Mutations in a nanobody against a bacterial endonuclease/exonuclease/phosphatase domain-containing protein

Target, the endonuclease/exonuclease/phosphatase domain-containing protein: MTHAEKKPVIFCGDLNVAHEEIDLARPKGNRMNPGFSDEERASFSKLLGSGFTDTFRHFHPHEPGHYSWWSYRAGARANNVGWRIDYFGVSERFHSNLKSAHILPHVHGSDHCPVELNLA

Starting nanobody, numbered sequentially: QVQLQESGGGLVQAGGSLRLSCAASGRTFEFYNIGWFRQAPGKEREFVATVRWNSGFTVYADFVKGRFTLSRDNAKNMVYLQMNSLKPEDTAVYYCGALRVYGPPSDLRSVDYWGQGTQVTVSS

Predicted structure:
């Protein structure tokens, strides 16, 4: 890999993991469940530590209640009992190109909602 | 358990240099940013520089770019801040801090571990 030809890497979509307790509504009750296991969370932390930024948390590091998925069970979406499992991850060297990131919970069409990243 | 121990602070004339050291112990930091924050008298603590432990990616505050250089020694669990061309406005207590790779690498609210601080005084 040549130094002059490095390009940013972006990954996006459903990673089926809520990274930290702030990333789901019911963290204590889901500690043993798929999508919030210690192993999955550690693997995601390793991915970020290897050189990626979780872009939503870059702009919204302390804002709870932002989720991208809700069970179809009665009232989950209406009561915002959800999980943040859809991400845009961007190479850390692309840091200066990040403009904003959002979750669009009012956009319907599935049990997920869209996530959005704006670059310069 | 987890300890961050700063050293290398002191009194220096404007234009001079100091090298701060932070010894980290008590865990592995592979999922962390580690670096330096400072607090001048009467002011809020502010970000100076951090390095992502695994990748070596470094972020600097705008006010210190070109004058300060952050480096790390993974084998010794050490982080160093080389401070050159010091100005009186650099006078502060400098804290080593460690925060998870989760949000912005400069985010004080995400710092899990703080050192006790080392005083840097730059005389005019």
């Amino acid at each position: 890999m040549t130094h002059a030809e490095k390009k940013p890497v972006i990954f996006c979509g459903d990673l089926n993991v809520a990274h930290e307790e702030i990333d789901l509504a019911r963290p204590k009750g889901n500690r043993m469940n798929p999508g919030f296991s210690d192993e999955e969370r550690a693997s995601f932390s390793k991915l970020l530590g290897s050189g990626f930024t979780d872009t939503f948390r870059h702009f919204h590091p302390h804002e709870p209640g932002h989720y991208s998925w809700w069970s179809y069970r009665a009232g989950a979406r209406a009561n915002n009992v959800g999980w943040r499992i859809d991400y845009f991850g961007v190479s850390e060297r692309f840091h200066s190109n990040l403009k904003s990131a959002h979750i669009l919970p009012h956009v319907h069409g599935s049990d997920h909602c869209p996530v959005e990243l704006n670059l310069a | 358990q987890v300890q961050l121990q700063e050293s290398g602070g002191g009194l220096v004339q404007a234009g001079g240099s100091l090298r701060l050291s932070c010894a980290a112990s008590g865990r592995t930091f592979e999922f962390y940013n580690i670096g330096w924050f400072r607090q001048a008298p009467g002011k809020e603590r502010e970000f100076v520089a951090t390095v992502r432990w695994n990748s070596g990616f470094t972020v600097y505050a705008d006010f210190v770019k070109g004058r300060f250089t952050l480096s790390r020694d993974n084998a010794k669990n050490m982080v160093y801040l080389q401070m050159n061309s010091l100005k009186p406005e650099d006078t502060a207590v400098y804290y080593c801090g460690a925060l998870r790779v989760y949000g912005p690498p400069s985010d004080l609210r995400s710092v899990d571990y703080w050192g006790q601080g080392t005083q840097v005084t730059v005389s005019s």

All structures and binding outcomes here were predicted by computation, and none was measured.

The first mutant combined Asn54→Gly in the nanobody's CDR2 with Tyr102→Gln in CDR3, and predicted affinity increased. Tyr102 had lain against target His19, Glu20 and Ile22 and hydrogen-bonded to Asp23 and Arg57; glutamine bonded to His19 and Asp23 and rested against Glu20 and Arg57. Position 54 only grazed target Gly49 either way, but neighboring Ser55 gained a backbone hydrogen bond to it, perhaps because glycine let the loop relax. Binder Phe31 also reached target Ala42, Val101 traded target Gly49 for Ser45, and Arg100 lost its salt bridge to target Glu20. Both mutations entered the working design.

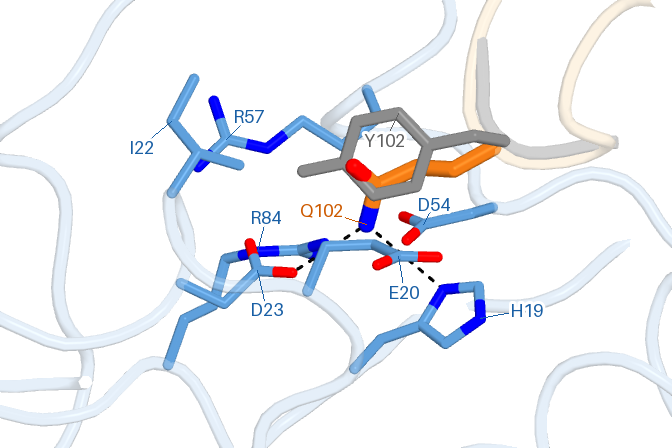
Tyr102→Gln near target His19, Glu20, Asp23 and Arg57, with the old side chain gray, the new one orange and target residues blue. The close-ups each come from a single predicted structure, whose polar contacts are dashed; the text follows the consensus of the predictions, so the two can differ.

Gln102→His with Pro104→Trp, both in CDR3, was computed to be strongly unfavorable. The mutant could not be placed reliably on the target. Histidine may have missed glutamine's bonds to target His19 and Asp23, or tryptophan may have been too large for proline's place against target Pro61.

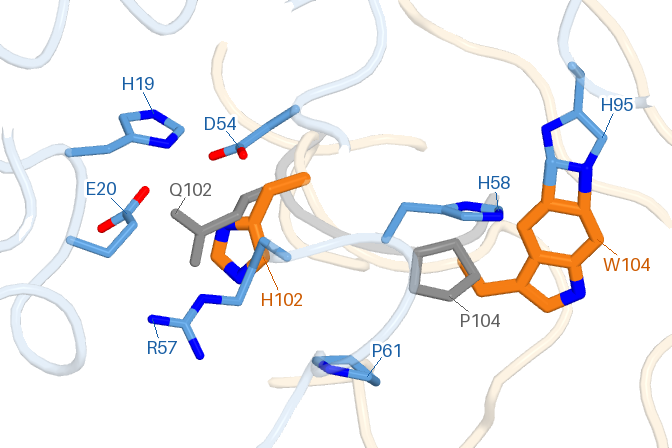
Gln102→His and Pro104→Trp near target His19, Arg57 and Pro61.

With Arg52→Asn in CDR2 and Val101→Ile in CDR3, predicted affinity increased. Asparagine gave up arginine's bond to the target Phe52 backbone, kept the one to the Leu48 backbone, and replaced the Glu92 salt bridge with a hydrogen bond. Isoleucine retained target Ser45 and Leu48 and added Gly49, its extra carbon plausibly filling space along that helix. Both were carried into the working design.

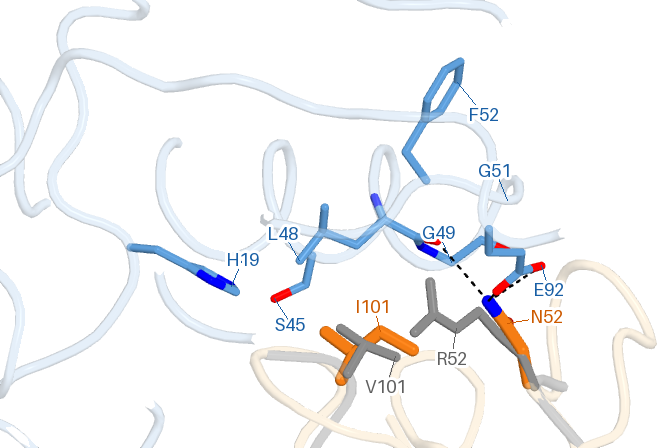
Arg52→Asn and Val101→Ile near target Ser45, Leu48, Gly49 and Glu92.

Pairing Ser55→Pro with Phe57→Leu in CDR2 decreased predicted affinity sharply and left the binding mode uncertain. Ser55 had hydrogen-bonded to target Gly49 and Glu92, while Phe57 had covered target Glu92, Arg93 and His95. Proline lacks both a hydroxyl and a backbone NH, and leucine lacks a flat ring, so either could have been responsible.

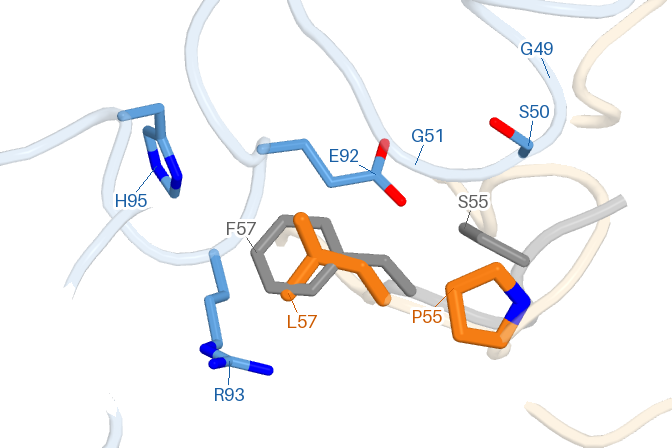
Ser55→Pro and Phe57→Leu, overlaid on the working design's pose, near target Gly49, Glu92 and His95.

Asn52→His plus Ser55→Ala was computed to be highly unfavorable. No dependable complex emerged. Both original residues had hydrogen-bonded to target Glu92, an arrangement that a bulkier ring and a missing hydroxyl may have undone.

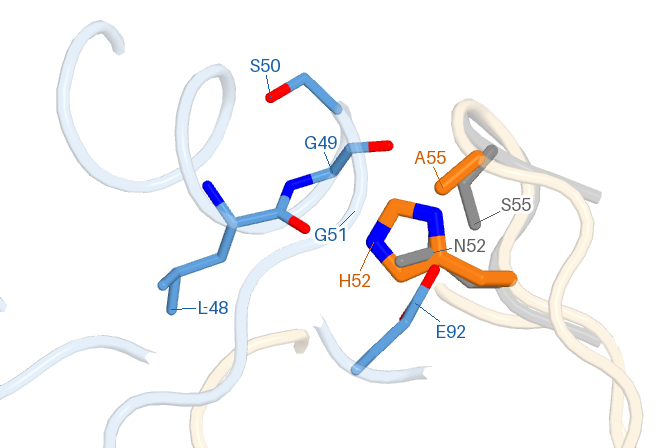
Asn52→His and Ser55→Ala, overlaid on the working design's pose, near target Leu48 and Glu92.

When Phe29→Val in CDR1 accompanied Asn52→Arg, predicted affinity decreased. Neither residue at 29 made steady contact with the target. Arginine recovered its salt bridge to target Glu92 and its bond to the Phe52 backbone, but binder Ile101 lost target Gly49. The longer side chain may have disturbed nearby packing, though an indirect effect of Val29 was also possible.

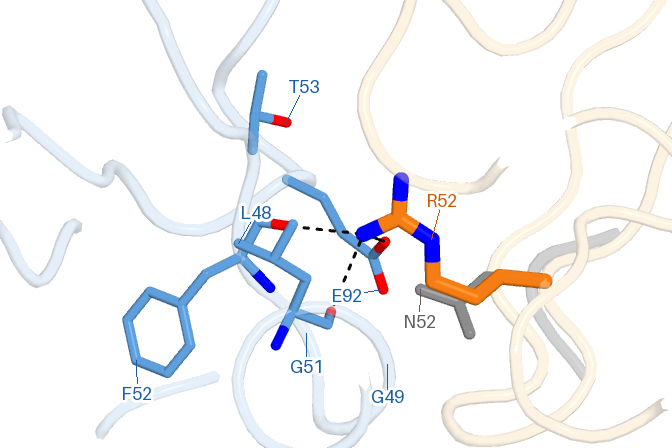
Asn52→Arg near target Leu48, Phe52 and Glu92.

The CDR3 mutations Asp107→Leu and Arg109→Lys brought a large decrease in predicted affinity. Both original residues had touched target His62, with Asp107 supplying a hydrogen bond that a leucine side chain cannot make. That loss was a plausible cause, but there was no trustworthy structure to confirm it.

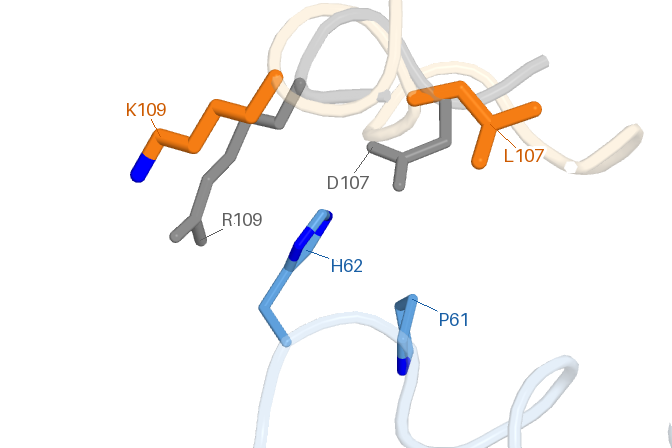
Asp107→Leu and Arg109→Lys, overlaid on the working design's pose, near target Pro61 and His62.

A mutant carrying Phe31→Val in CDR1 and Phe57→Met was computed to be very unfavorable, and its placement was unresolved. Phe31 had spanned target Ala42, Ser45 and Lys46, and Phe57 the patch around target Arg93. Removing both rings probably sacrificed broad packing surfaces.

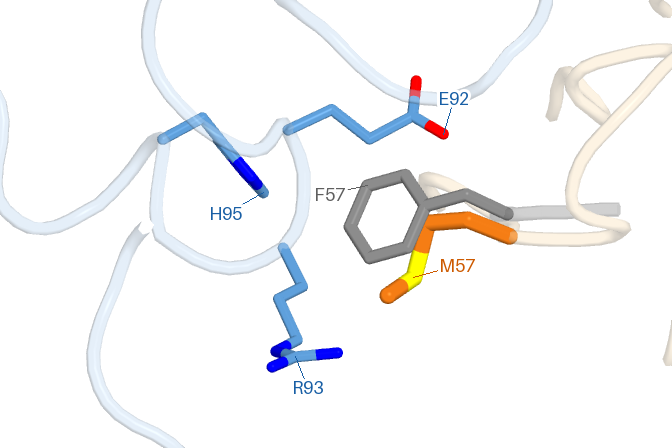
Phe57→Met, overlaid on the working design's pose, near target Glu92, Arg93 and His95.

Asn52→His together with Ile101→Phe decreased predicted affinity steeply. The original residues had both sat against target Leu48 and Gly49, where larger rings may have crowded the helix. The new contacts could not be established.

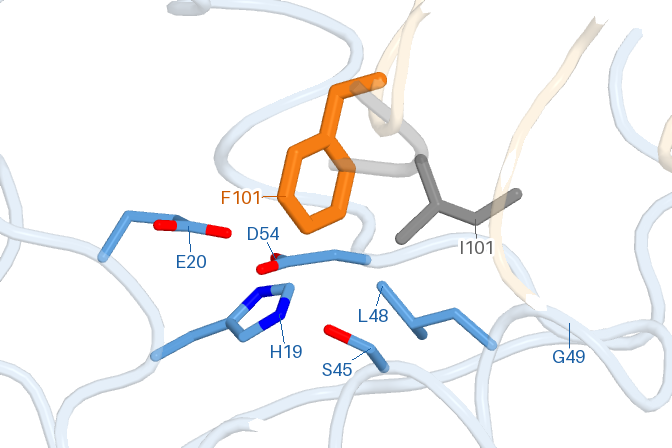
Ile101→Phe, overlaid on the working design's pose, near target Ser45, Leu48 and Gly49.

For Ser55→Phe with Arg109→Lys, the computed result was strongly unfavorable, without a credible bound arrangement. Phenylalanine removed the hydroxyl near target Glu92 and added bulk where the binder backbone had met target Gly49. Lysine kept the charge at 109 but may have fitted target His62 less well than arginine's flat end.

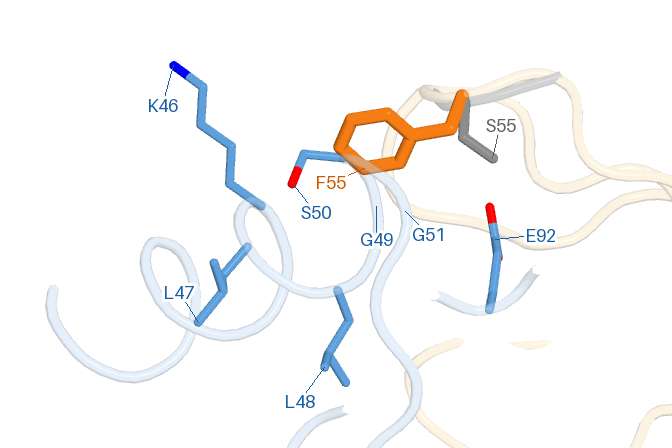
Ser55→Phe, overlaid on the working design's pose, near target Gly49 and Glu92.

Asn52→Arg and Gln102→Tyr restored two starting residues, and predicted affinity decreased greatly. Arginine again formed its salt bridge to target Glu92. Tyrosine lay against target His19, Glu20 and Arg57 but made neither of glutamine's hydrogen bonds to His19 and Asp23. Since the earlier mutant with Asn52→Arg had suffered less, those bonds probably mattered.

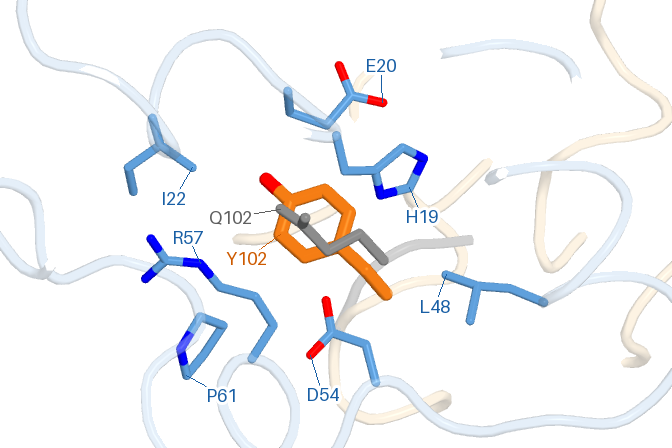
Gln102→Tyr near target His19, Glu20 and Arg57.

Combining Phe57→Glu with Ile101→Val was computed to be highly unfavorable and gave no reliable complex. Glutamate replaced a ring with a negative charge beside target Glu92, while valine may have lost contact with target Gly49. Earlier designs had docked with Val101, which made glutamate the likelier cause.

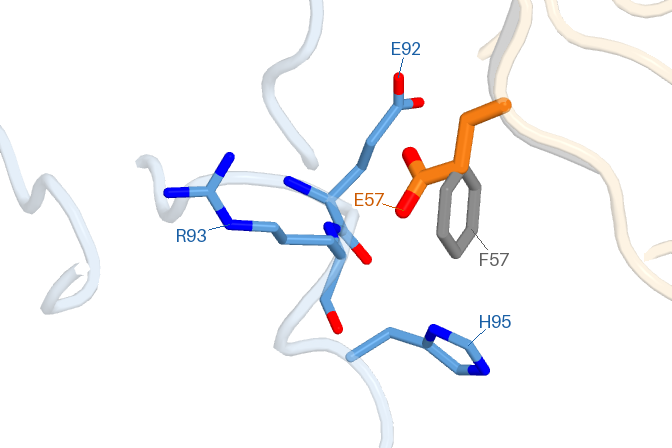
Phe57→Glu, overlaid on the working design's pose, near target Glu92, Arg93 and His95.

After Ile101→Lys and Ser110→Val in CDR3, predicted affinity decreased sharply, and the interface was undefined. Ser110 had only brushed target His62, whereas Ile101 had nestled against target Ser45, Leu48 and Gly49. Burying a charge there seemed the more probable penalty.

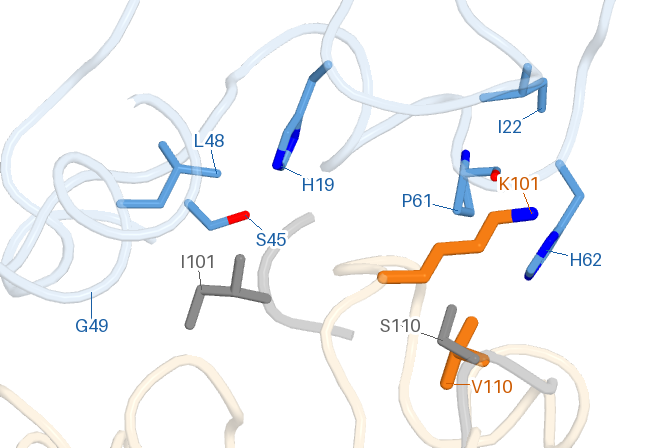
Ile101→Lys and Ser110→Val, overlaid on the working design's pose, near target Leu48 and His62.

Ser55→Gly alongside Phe57→Tyr was computed to be very unfavorable. Glycine removed the hydroxyl available to target Glu92, and tyrosine added one to the ring lying on target Arg93 and His95. The nanobody's position became uncertain, and the old contacts did not fully explain so large an effect from modest changes.

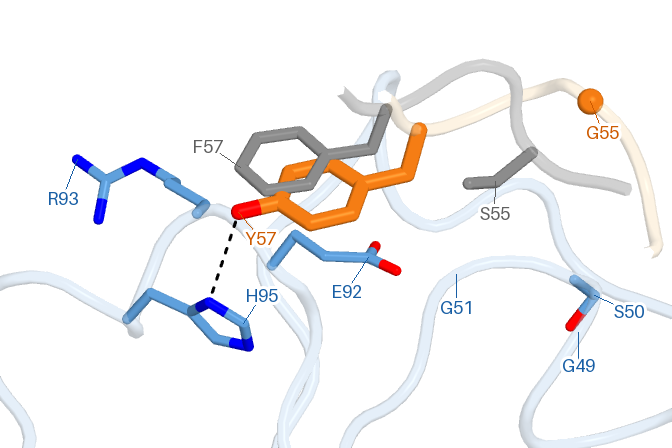
Ser55→Gly and Phe57→Tyr near target Gly49, Glu92, Arg93 and His95.

Introducing Ser55→Arg and Asp107→Lys produced a large decrease in predicted affinity, with no convincing placement. Short hydrogen-bonding partners of target Glu92 and His62 became long, positive side chains. Arginine might have attracted Glu92, but either replacement could have overshot its partner.

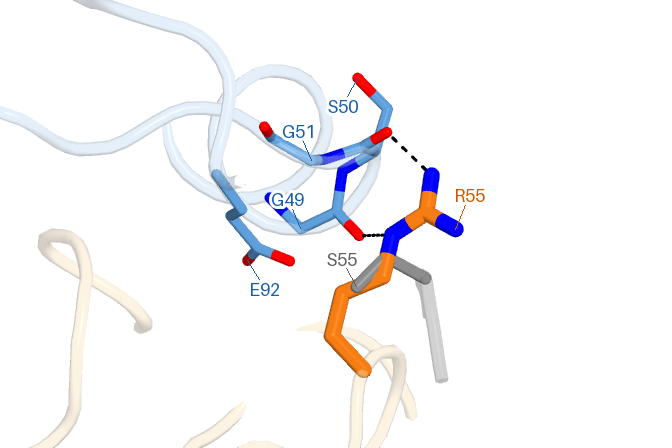
Ser55→Arg near target Gly49 and Glu92.

The mutant with Phe57→Trp and Pro104→Asn was computed to be strongly unfavorable, and its contacts were unresolved. Tryptophan may have outgrown the patch at target Glu92, Arg93 and His95. Losing proline, which had rested on target His58 and Pro61, may also have loosened CDR3.

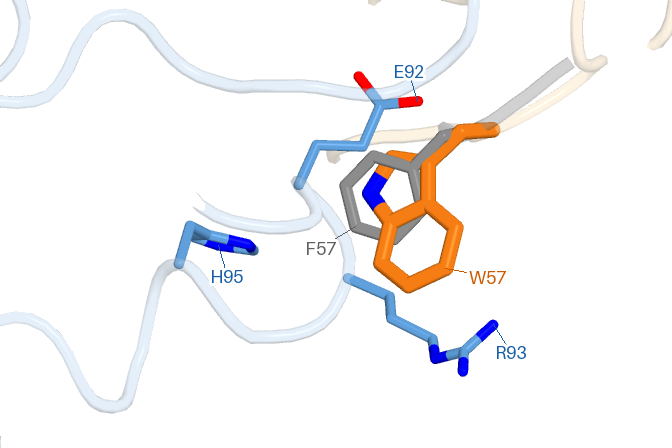
Phe57→Trp, overlaid on the working design's pose, near target Glu92, Arg93 and His95.

With Phe57→Leu and Gln102→Lys, predicted affinity decreased greatly, and no binding mode was well supported. Leucine again removed the ring beside target His95. Lysine could in principle have paired with target Glu20 or Asp23, but it lacked glutamine's amide and may have been repelled by target Arg57.

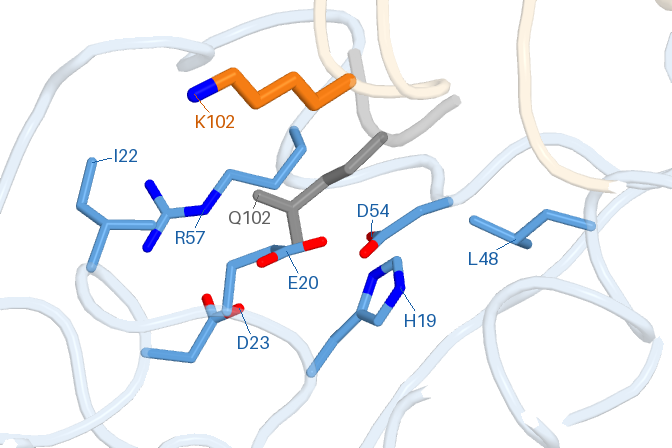
Gln102→Lys, overlaid on the working design's pose, near target His19, Glu20, Asp23 and Arg57.

The best design overall carried Arg52→Asn, Asn54→Gly, Val101→Ile and Tyr102→Gln. Its predicted affinity was far higher than that of the starting nanobody, although its interface was modelled with only moderate confidence.

Final sequence: QVQLQESGGGLVQAGGSLRLSCAASGRTFEFYNIGWFRQAPGKEREFVATVNWGSGFTVYADFVKGRFTLSRDNAKNMVYLQMNSLKPEDTAVYYCGALRIQGPPSDLRSVDYWGQGTQVTVSS

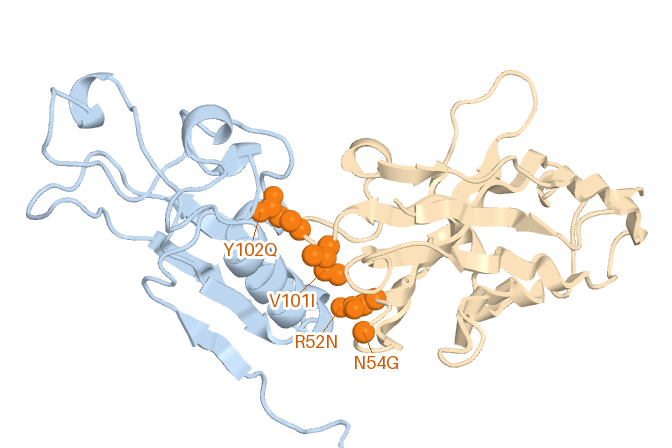
The final complex, with the target pale blue, the binder pale orange and side chains that differ from the start as orange spheres.

The predictions favored compact polar residues in CDR2: Asn52 and Ser55, next to Gly54, hydrogen-bonding to target Glu92 and the backbone of Leu48 and Gly49. Packing came from Phe31 and a medium-sized aliphatic Ile101 on the target helix from Ala42 to Gly49, and from Phe57 over target Glu92, Arg93 and His95. Further along CDR3, they favored a neutral amide at 102 for target His19 and Asp23, Pro104 against target His58 and Pro61, and Asp107 and Arg109 at target His62.

The predictions disfavored mutants with larger residues at binder position 52, even with a salt bridge, a ring or positive charge at 101 or 102, or any replacement tried at 31, 55, 57, 104, 107 or 109. Because every mutation came with a partner, these preferences for individual positions remained inferences.